Target, C2 domain-containing protein from Brassicaceae: MTNLGRQKRRLIREGKRKIDHHIETKLIVKILRACTTDDQNLLQHPNYYKVIAWTDPVEPYTTQVWVSKGNYWKYNTELAIPLDSPAKYLYLELFRKHSSRDPATSDGEVAIGRAKIRLPKDGKFSGAARLVDLNSDRCIVDKGTLELSLELIHTIVVT

Starting design, a 68-residue minibinder: MDDDDDMMRFLEQLLEDLEEILESLRKSGDLNEDQEKRFEKILRLFRRILTELWLNRSDKKFGERDRR

This is the structural model for those sequences.
Amino acid sequence: MTNLGRQKRRLIREGKRKIDHHIETKLIVKILRACTTDDQNLLQHPNYYKVIAWTDPVEPYTTQVWVSKGNYWKYNTELAIPLDSPAKYLYLELFRKHSSRDPATSDGEVAIGRAKIRLPKDGKFSGAARLVDLNSDRCIVDKGTLELSLELIHTIVVT
Amino acid sequence: MDDDDDMMRFLEQLLEDLEEILESLRKSGDLNEDQEKRFEKILRLFRRILTELWLNRSDKKFGERDRR
């Protein structure tokens, strides 16, 4: 468990009038590329994709929707996830929706893969998260990869 | 089979049953728009919690196999 809350209080300057300092931490998640093992027939049609990511399941963060007709590229899509408490993992779900559906709705939306990735201890991490799903025989099924860039940013905030 | 596997199966079935109930209520017209959105939000939260439990269970199984 990190002591970020106590670290915020330790940064209060002695002797200065009513200046309050605390550390805010956020996780910057860049989704660089996703490669899926979807059926070739599905990949011959444009589909809408998004990623939902969280460290706390009550506060999910959702990417903008993008369109792809096969292997796809996602440039500079970025999430900023505030970390109010210690977190060990980032969880992600990749969703797909056929292009005949309104991209703004959840109708026909399917989670096609899930990933868990350990947060960097400090600084920045770049790598791939394995997308998996559980089939009916309780076997892990490989669904592809997400290439990610993760960065922890600590900011001193004066209020 | 351990108790965690049985609990996961139960929770997955419960989520499926709740999704079916929501669909039945939609067809019958018994939900207003606000109630439907609230129901969906709760089910999405439930699904995310299941995703965490599922992925964490997969780690345990992989680690146990390596220790043979």

All structures and binding effects reported here are computed predictions; none has been measured.

## Mutant 1: Arg48Leu, Ser58Ile

The parent is the starting design. Binder Arg48, on helix 2, packs on target Trp54 and Pro60, and its side chain hydrogen-bonds to the backbone of target Pro57. Binder Ser58, in the loop after that helix, packs on target Ile140. Both mutations replace polar side chains with greasy ones.

The modelled interaction gets much weaker, and the parent is kept. The mutant has no reliable predicted placement, so its new contacts cannot be read. A likely factor is that leucine cannot form arginine's hydrogen bond to Pro57.

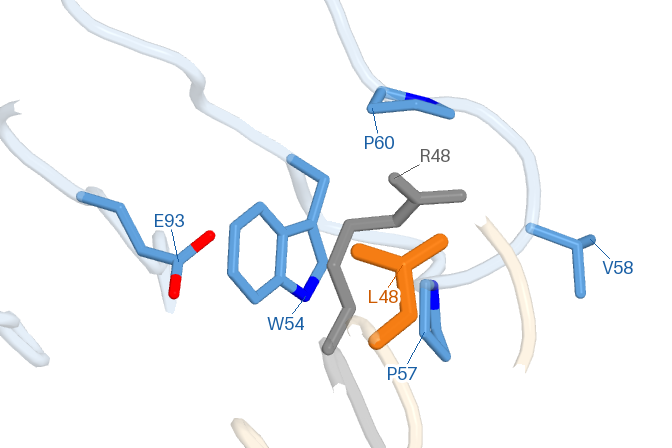
Close-up of binder Arg48Leu, with the old side chain in gray, the new one in orange, and target Trp54, Pro57, Val58, Pro60 and Glu93 in blue. Only one of the repeated predictions is pictured each time, with dashes for its possible hydrogen bonds; the text goes by what most predictions agree on, which may be fewer bonds.

## Mutant 2: Arg48Leu, Trp54Met

The starting design is still the parent. Arg48Leu returns, now with a mutation at binder Trp54, near the end of helix 2. This tryptophan packs on target Val132, Asp133 and Leu134, three neighbors on one strand. Methionine is also hydrophobic, but slimmer and more flexible.

Again the modelled interaction gets much weaker, so neither mutation is carried forward. The model finds no dependable pose. Loss of the polar contact at Pro57 could again contribute, but this pair cannot separate the two mutations.

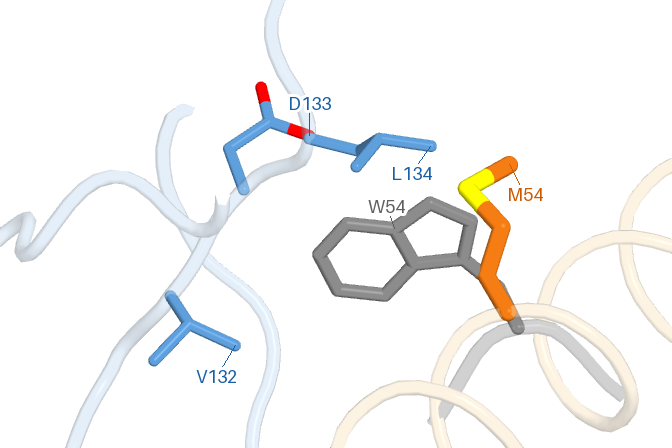
Close-up of binder Trp54Met, laid onto the parent's pose, with target Val132, Asp133 and Leu134.

## Mutant 3: Arg48Lys, Glu52Leu, Leu55Ile, Asn56Arg

Four helix 2 positions change in the starting design. Arg48 holds the contacts already described. Binder Glu52 hydrogen-bonds to target Trp54 and packs on Trp54, Pro57 and Tyr91. Binder Leu55 packs on target Tyr91, Arg114, Ala115 and Lys116, while binder Asn56 hydrogen-bonds to target Tyr91 and Lys116.

A much weaker modelled interaction results, and the parent stays as it was. No trustworthy arrangement emerges for the four new side chains. One plausible problem is charge: Arg56 places a positive group where the parent meets the positive Lys116.

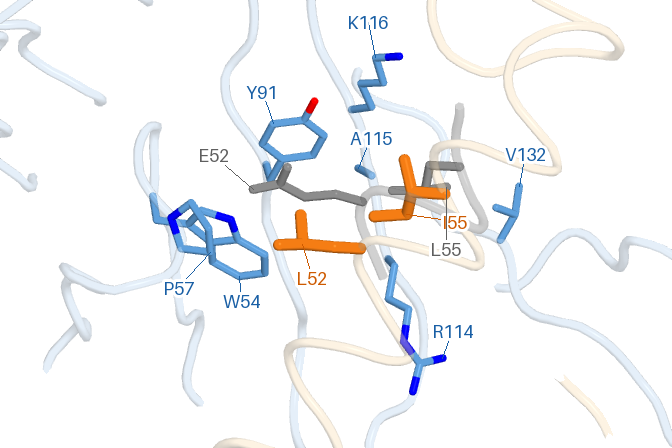
Close-up of binder Leu55Ile and Glu52Leu, with target Trp54, Pro57, Tyr91, Arg114, Ala115, Lys116 and Val132.

## Mutant 4: Arg9Tyr, Glu52Lys, Trp54Tyr, Arg57Thr

In the starting design, binder Arg9 on helix 1 lies near target Arg138, a residue of like charge. Glu52 and Trp54 make the contacts given above, and binder Arg57, in the loop, only grazes target Leu134.

The modelled interaction gets much weaker, and none of the four mutations is kept. Here the mutant does have a readable pose, though it is shifted. Tyr54 packs on target Asp133, Leu134 and Ile140 and hydrogen-bonds to the backbone of Asp133. Lys52 keeps only its packing on Tyr91, Asn56 loses its hydrogen bond to Tyr91, and Tyr9 and Thr57 make no lasting contact. The reversed charge at position 52, which costs the hydrogen bond to target Trp54, may be part of the reason.

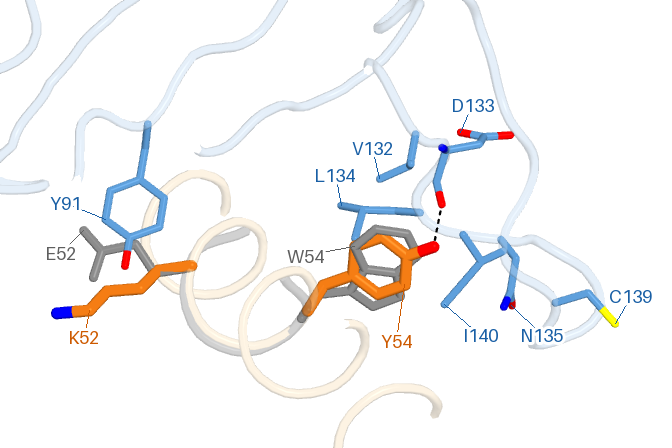
Close-up of binder Trp54Tyr and Glu52Lys, with target Tyr91, Val132, Asp133, Leu134, Asn135, Cys139 and Ile140.

## Mutant 5: Arg48Leu, Arg57Lys

Arg48Leu is paired here with a milder change in the starting design: Arg57, which grazes target Leu134, becomes lysine and keeps its positive charge.

The modelled interaction gets much weaker, and the parent is unchanged. Neither new side chain can be placed with confidence. Since Arg57Lys preserves charge at a marginal contact, the loss of arginine's polar group at position 48 is the more likely cause, though it is not isolated.

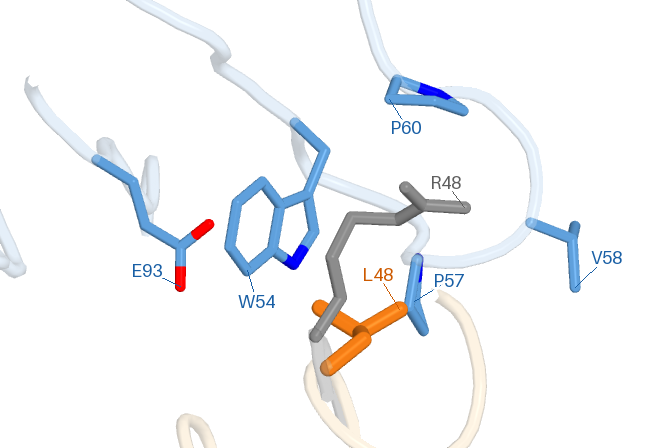
Close-up of binder Arg48Leu, laid onto the parent's pose, with target Trp54, Pro57, Val58, Pro60 and Glu93.

## Mutant 6: Arg48Tyr, Ile49Met, Asn56Leu, Ser58Phe

Three helix 2 residues and one loop residue change in the starting design. Arg48 bridges target Trp54, Pro57 and Pro60; its neighbor Ile49 packs on Pro57. Asn56 hydrogen-bonds to target Tyr91 and Lys116, and Ser58 packs on target Ile140.

The modelled interaction gets much weaker, and the starting design remains the parent. The predicted pose is too uncertain to interpret. Leucine at position 56 cannot hydrogen-bond through its side chain, which may contribute, but four simultaneous mutations leave the blame shared.

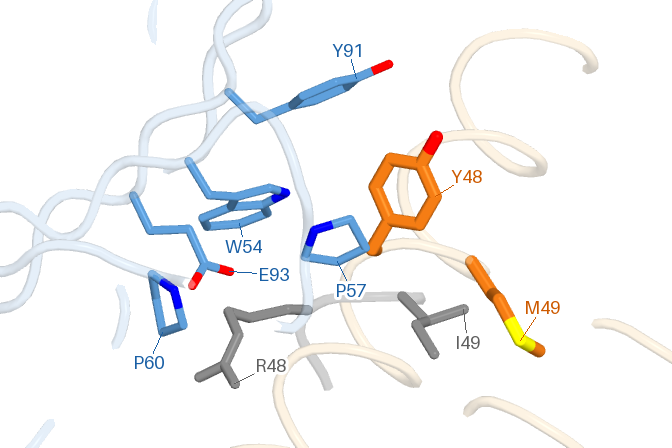
Close-up of binder Arg48Tyr and Ile49Met, with target Trp54, Pro57, Pro60, Tyr91 and Glu93.

## Mutant 7: Ser24Ala, Trp54Met

Binder Ser24, on helix 1, has no steady contact with the target. Binder Trp54 packs on target Val132, Asp133 and Leu134. The parent is still the starting design.

The modelled interaction gets stronger, so both mutations are carried forward and this mutant becomes the parent. Met54 packs on target Arg114, Val132 and Leu134, trading Asp133 for Arg114; Ala24 still touches nothing. The slimmer, flexible methionine may fit this strand surface better than the bulky indole. The contacts make position 54 the likelier source, but a contribution from Ser24Ala cannot be excluded.

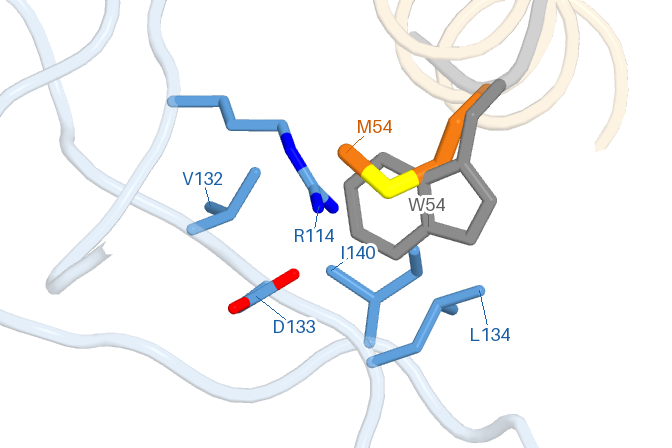
Close-up of binder Trp54Met, with target Arg114, Val132, Asp133, Leu134 and Ile140.

## Mutant 8: Leu14Met, Arg48Leu, Glu52Met, Lys61Arg

The parent now carries Ala24 and Met54. Binder Leu14 on helix 1 and Lys61 in the loop have no steady target contact. Arg48 and Glu52 keep their polar links to target Pro57 and Trp54, respectively.

The modelled interaction gets much weaker, and the parent stands. The pose is readable: Leu48 packs on target Trp54, Pro57 and Pro60, and Met52 on Trp54, Pro57 and Tyr91. Arg61 brushes target Ile140, binder Arg44 gains packing on Pro60, and Arg9 loses its packing on Arg138. Greasy contact is thus retained while two side-chain hydrogen bonds disappear, and that loss probably matters.

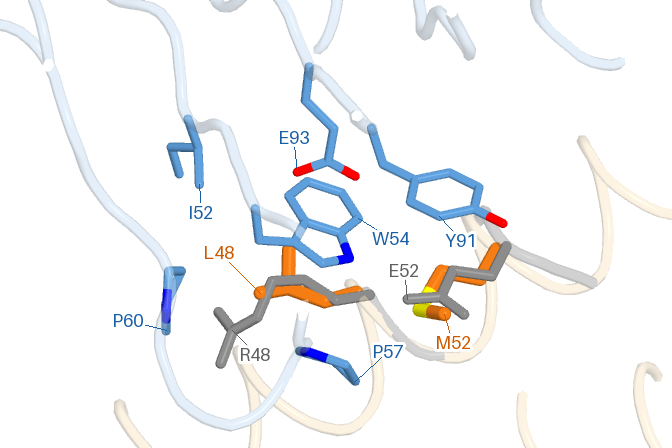
Close-up of binder Arg48Leu and Glu52Met, with target Ile52, Trp54, Pro57, Pro60, Tyr91 and Glu93.

## Mutant 9: Arg48Phe, Asp59Ser

Arg48 again changes, this time to an aromatic residue. Binder Asp59, in the loop after helix 2, forms a salt bridge with target Lys116; serine is polar but uncharged.

The modelled interaction gets much weaker, and neither mutation enters the parent. The model offers no reliable pose. Both replacements remove a polar or charged link, so either or both could be responsible.

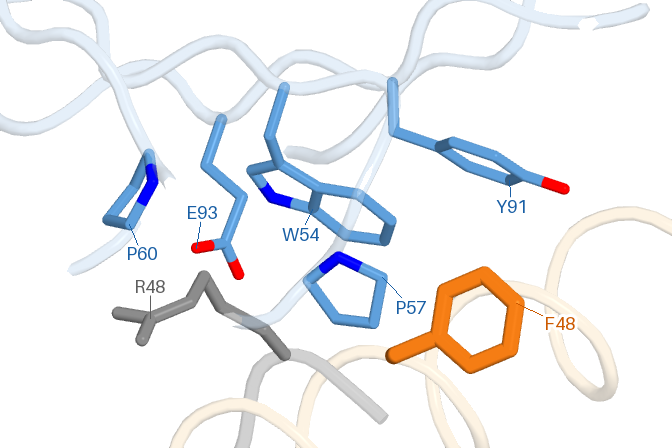
Close-up of binder Arg48Phe, with target Trp54, Pro57, Pro60, Tyr91 and Glu93.

## Mutant 10: Arg48Lys, Met54Ile, Arg57Lys, Asp59Leu

Met54 packs on target Arg114, Val132 and Leu134 in the parent. Arg57 skims target Leu134 and Arg138, Asp59 pairs with Lys116, and Arg48 holds its usual place against Trp54, Pro57 and Pro60.

The modelled interaction gets much weaker, and the parent does not change. No confident placement is available. Leucine at position 59 cannot form the salt bridge with Lys116, a probable cost, although the other three mutations may add to it.

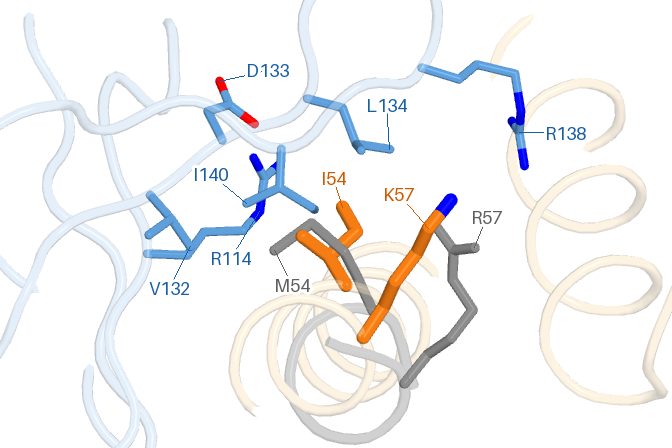
Close-up of binder Met54Ile and Arg57Lys, with target Arg114, Val132, Asp133, Leu134, Arg138 and Ile140.

## Mutant 11: Arg48Met, Glu52Ala, Arg57Asn, Glu64Asp

Arg48 and Glu52 sit one helical turn apart, both against target Trp54 and Pro57. Arg57 has its marginal contacts with target Leu134 and Arg138, and loop residue Glu64 makes no steady contact.

The modelled interaction gets much weaker, and the parent is retained. The new contacts cannot be determined from so uncertain a pose. Methionine and alanine both lack the polar groups of the side chains they replace, which plausibly weakens the hold on this patch.

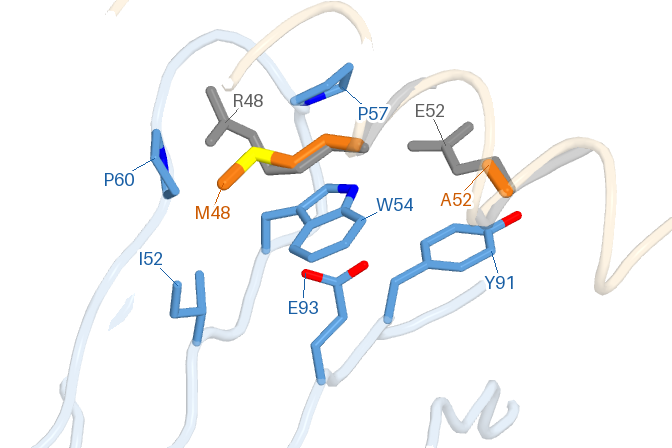
Close-up of binder Arg48Met and Glu52Ala, with target Ile52, Trp54, Pro57, Pro60, Tyr91 and Glu93.

## Mutant 12: Asn56Gln, Asp59Gln

Both mutations concern target Lys116. In the parent, Asn56 hydrogen-bonds to it and to Tyr91, while Asp59 forms a salt bridge with it. Glutamine is polar and neutral, and one carbon longer than asparagine.

The modelled interaction gets weaker, a plain loss rather than a large one, and the parent is kept. Gln59 packs on Lys116 and hydrogen-bonds to it, but Gln56 barely meets that lysine, and Glu52 loses its packing on target Trp54. Replacing a charge pair with a neutral contact may explain part of the decline.

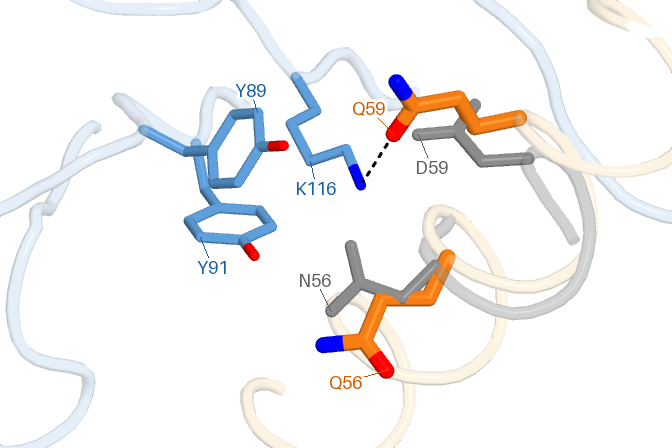
Close-up of binder Asp59Gln and Asn56Gln, with target Tyr89, Tyr91 and Lys116.

## Mutant 13: Arg47Tyr, Ile49Glu

Binder Arg47, on helix 2, lightly touches target Glu93. Two residues on, Ile49 packs on target Pro57.

The modelled interaction gets much weaker, and both mutations are dropped. Tyr47 actually gains packing on and a hydrogen bond to Glu93, and Glu49 still packs on Pro57. Elsewhere, binder Thr51 loses its packing on Glu93 and Glu52 its packing on target Trp54. A charged side chain is a poor substitute for isoleucine against proline, which may help explain the result.

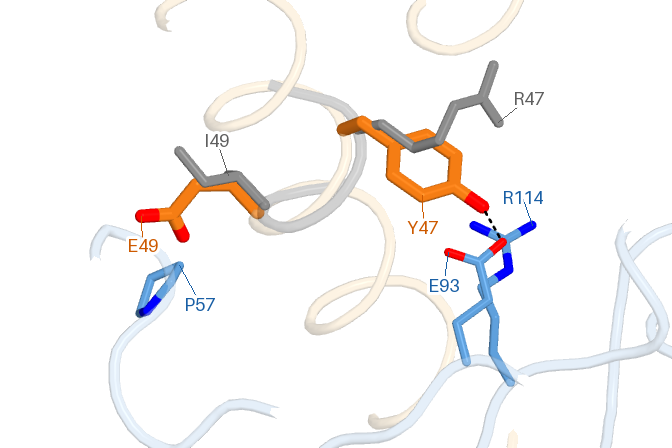
Close-up of binder Arg47Tyr and Ile49Glu, with target Pro57, Glu93 and Arg114.

## Mutant 14: Arg48Leu, Ile49Val, Arg57Glu, Arg68Asn

Arg48 and Ile49 lie together on target Pro57. Arg57 touches target Leu134 and Arg138 only in passing, and the binder's last residue, Arg68, has no steady contact.

The modelled interaction gets much weaker, and the parent survives intact. Leu48 packs on Trp54, Pro57 and Pro60, Val49 stays on Pro57, and Glu57 packs on target Ile140. Asn68 packs on target Arg118 and Phe125, and its side chain hydrogen-bonds to the backbone of Arg118. These gains do not offset the harm, which may stem partly from the missing hydrogen bond at position 48.

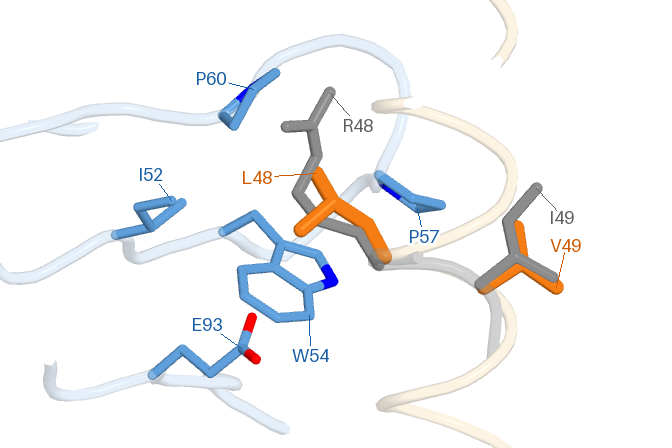
Close-up of binder Arg48Leu and Ile49Val, with target Ile52, Trp54, Pro57, Pro60 and Glu93.

## Mutant 15: Met7Ile, Arg26Glu, Glu40Lys, Leu45Ala

Binder Met7 and Arg26 on helix 1, and Glu40 on helix 2, have no steady target contact. Leu45, also on helix 2, packs on target Pro57 and Val58.

The modelled interaction gets stronger, and all four mutations join Ala24 and Met54 in a new parent. Ala45 touches Val58 but no longer Pro57, while Arg48 adds packing on Pro57. The smaller alanine may leave Arg48 more room there. The other three mutations touch nothing steadily, yet their effects are not separated from that of Leu45Ala.

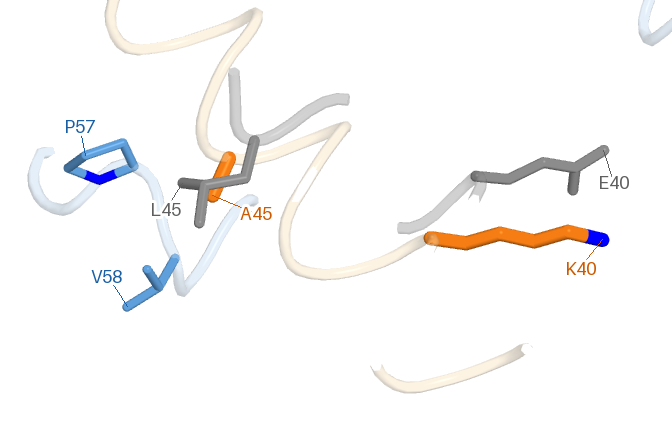
Close-up of binder Leu45Ala and Glu40Lys, with target Pro57 and Val58.

## Mutant 16: Leu55Gln, Arg57Ser

Leu55 packs on target Tyr91, Arg114, Ala115 and Lys116 in the new parent. Arg57 remains a marginal neighbor of Leu134 and Arg138.

The modelled interaction gets much weaker, and the parent keeps both original residues. The pose is not dependable. Glutamine is similar in length to leucine but polar, so a loss of hydrophobic packing at position 55 is a reasonable suspicion.

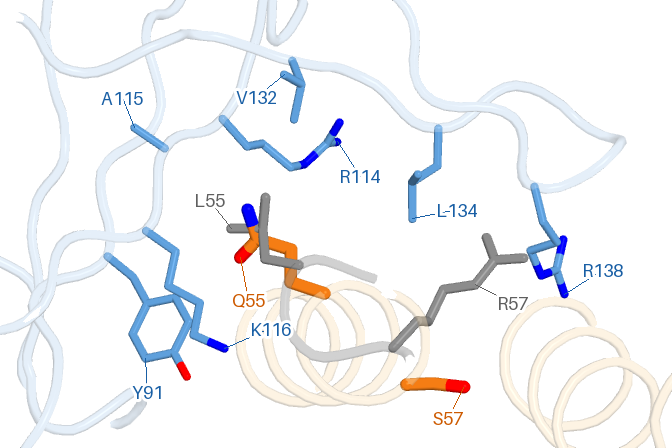
Close-up of binder Leu55Gln and Arg57Ser, with target Tyr91, Arg114, Ala115, Lys116, Val132, Leu134 and Arg138.

## Mutant 17: Met8His, Lys41Arg, Met54Phe, Leu55Glu

Binder Met8 on helix 1 lightly touches target Arg138, and Lys41 on helix 2 lightly touches Val58. Met54 packs on target Arg114, Val132, Leu134 and Ile140; its neighbor Leu55 covers Tyr91 through Lys116.

The modelled interaction gets much weaker, and nothing is carried forward. The prediction gives no firm pose. Glutamate could attract Arg114 and Lys116, but it gives up leucine's greasy surface, and rigid phenylalanine differs in shape from methionine; either may contribute.

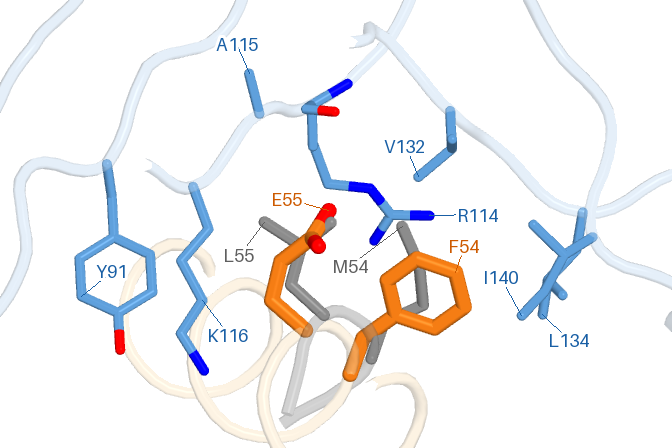
Close-up of binder Met54Phe and Leu55Glu, with target Tyr91, Arg114, Ala115, Lys116, Val132, Leu134 and Ile140.

## Mutant 18: Glu12Ile, Ala45Leu, Ile49Leu, Leu55Tyr

Binder Glu12, on helix 1, forms a salt bridge with target Arg138. Ala45 packs on target Val58, Ile49 on Pro57, and Leu55 on Tyr91, Arg114, Ala115 and Lys116.

The modelled interaction gets much weaker, and the parent holds. No credible set of new contacts can be read. Isoleucine cannot pair with Arg138, so the lost charge contact is one likely cost among four untested individually.

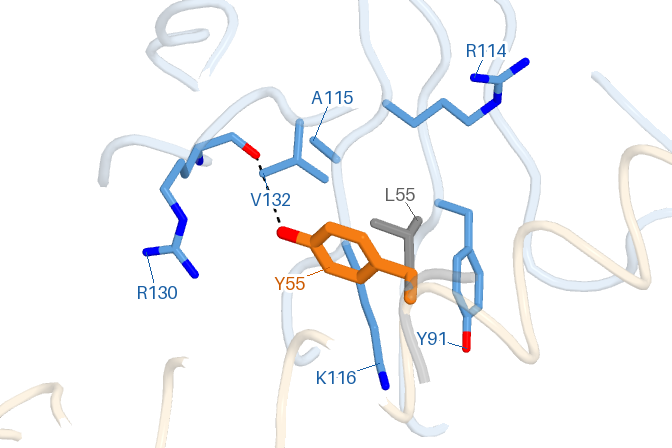
Close-up of binder Leu55Tyr, with target Tyr91, Arg114, Ala115, Lys116, Arg130 and Val132.

## Mutant 19: Arg9His, Arg48His, Glu52Asp, Asp66Gln

Arg9 now packs on target Arg138 despite the like charge. Arg48 packs on Trp54, Pro57 and Pro60 and hydrogen-bonds to the Pro57 backbone; Glu52 hydrogen-bonds to Trp54. Loop residue Asp66 has no steady contact.

The modelled interaction gets much weaker, and the parent is unchanged. The pose shifts. His9 hydrogen-bonds to Arg138, His48 to Trp54, and Asp52 to Tyr91, with a new salt bridge to Lys116. Yet binder Asp5 and Glu12 both lose their salt bridges with Arg138, and Glu12 ends near the like-charged Asp133. Those lost charge pairs may outweigh the gains.

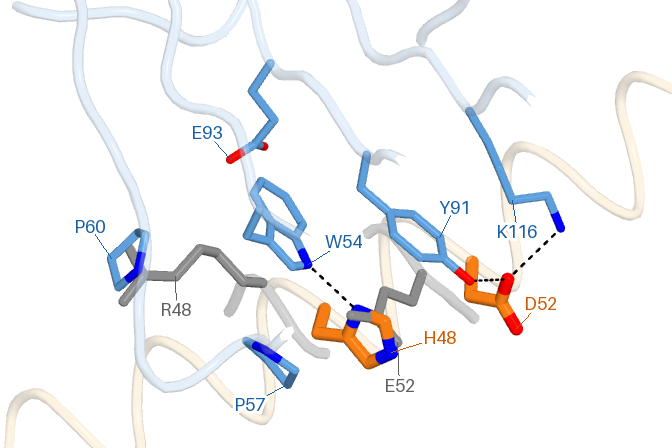
Close-up of binder Arg48His and Glu52Asp, with target Trp54, Pro57, Pro60, Tyr91, Glu93 and Lys116.

## Best design

The best design is the parent from mutant 15, with Met7Ile, Ser24Ala, Arg26Glu, Glu40Lys, Leu45Ala and Trp54Met. Its modelled interaction is stronger than that of the starting design.

Final design: MDDDDDIMRFLEQLLEDLEEILEALEKSGDLNEDQEKRFKKILRAFRRILTELMLNRSDKKFGERDRR

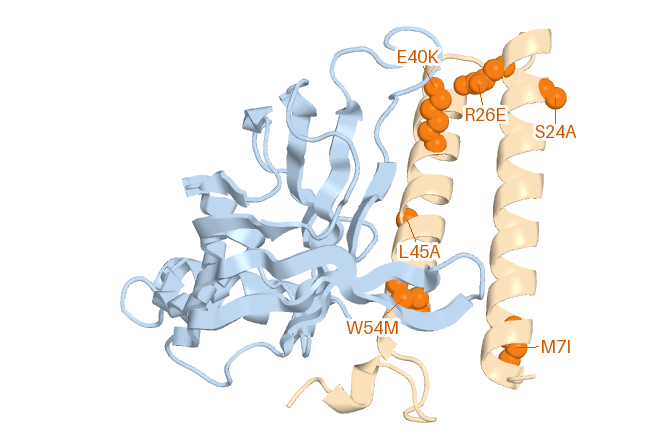
The whole final complex, with the target in pale blue, the binder in pale orange, and the side chains that differ from the start as orange spheres.

## What this target wants from a binder

The predictions favor a helix 2 that combines greasy packing with a few well-placed polar side chains. Position 48 favors arginine, which packs on target Trp54, Pro57 and Pro60 while hydrogen-bonding to the Pro57 backbone. Leucine, lysine, methionine, phenylalanine, tyrosine and histidine all appear there in much weaker mutants. Each comes with other mutations, but Leu48 fails even where its packing is retained.

Position 54 favors methionine against target Arg114, Val132, Leu134 and Ile140. Position 55 favors leucine, and position 49 isoleucine on Pro57; their replacements all accompany large losses, never in isolation. At position 45, small alanine is compatible with the best prediction.

Polar partners matter too. Glu52 suits target Trp54 and Tyr91, Asn56 suits Lys116, and an acid at position 59 can pair with that lysine. On helix 1, Asp5 and Glu12 give the positive Arg138 opposite charges.

The predictions advise against trading Arg48 for a greasy residue, putting charge or polarity in place of Leu55, or giving up the acids that face Arg138 and Lys116. Because most mutations were tested in groups, these are preferences, not proven rules for each residue.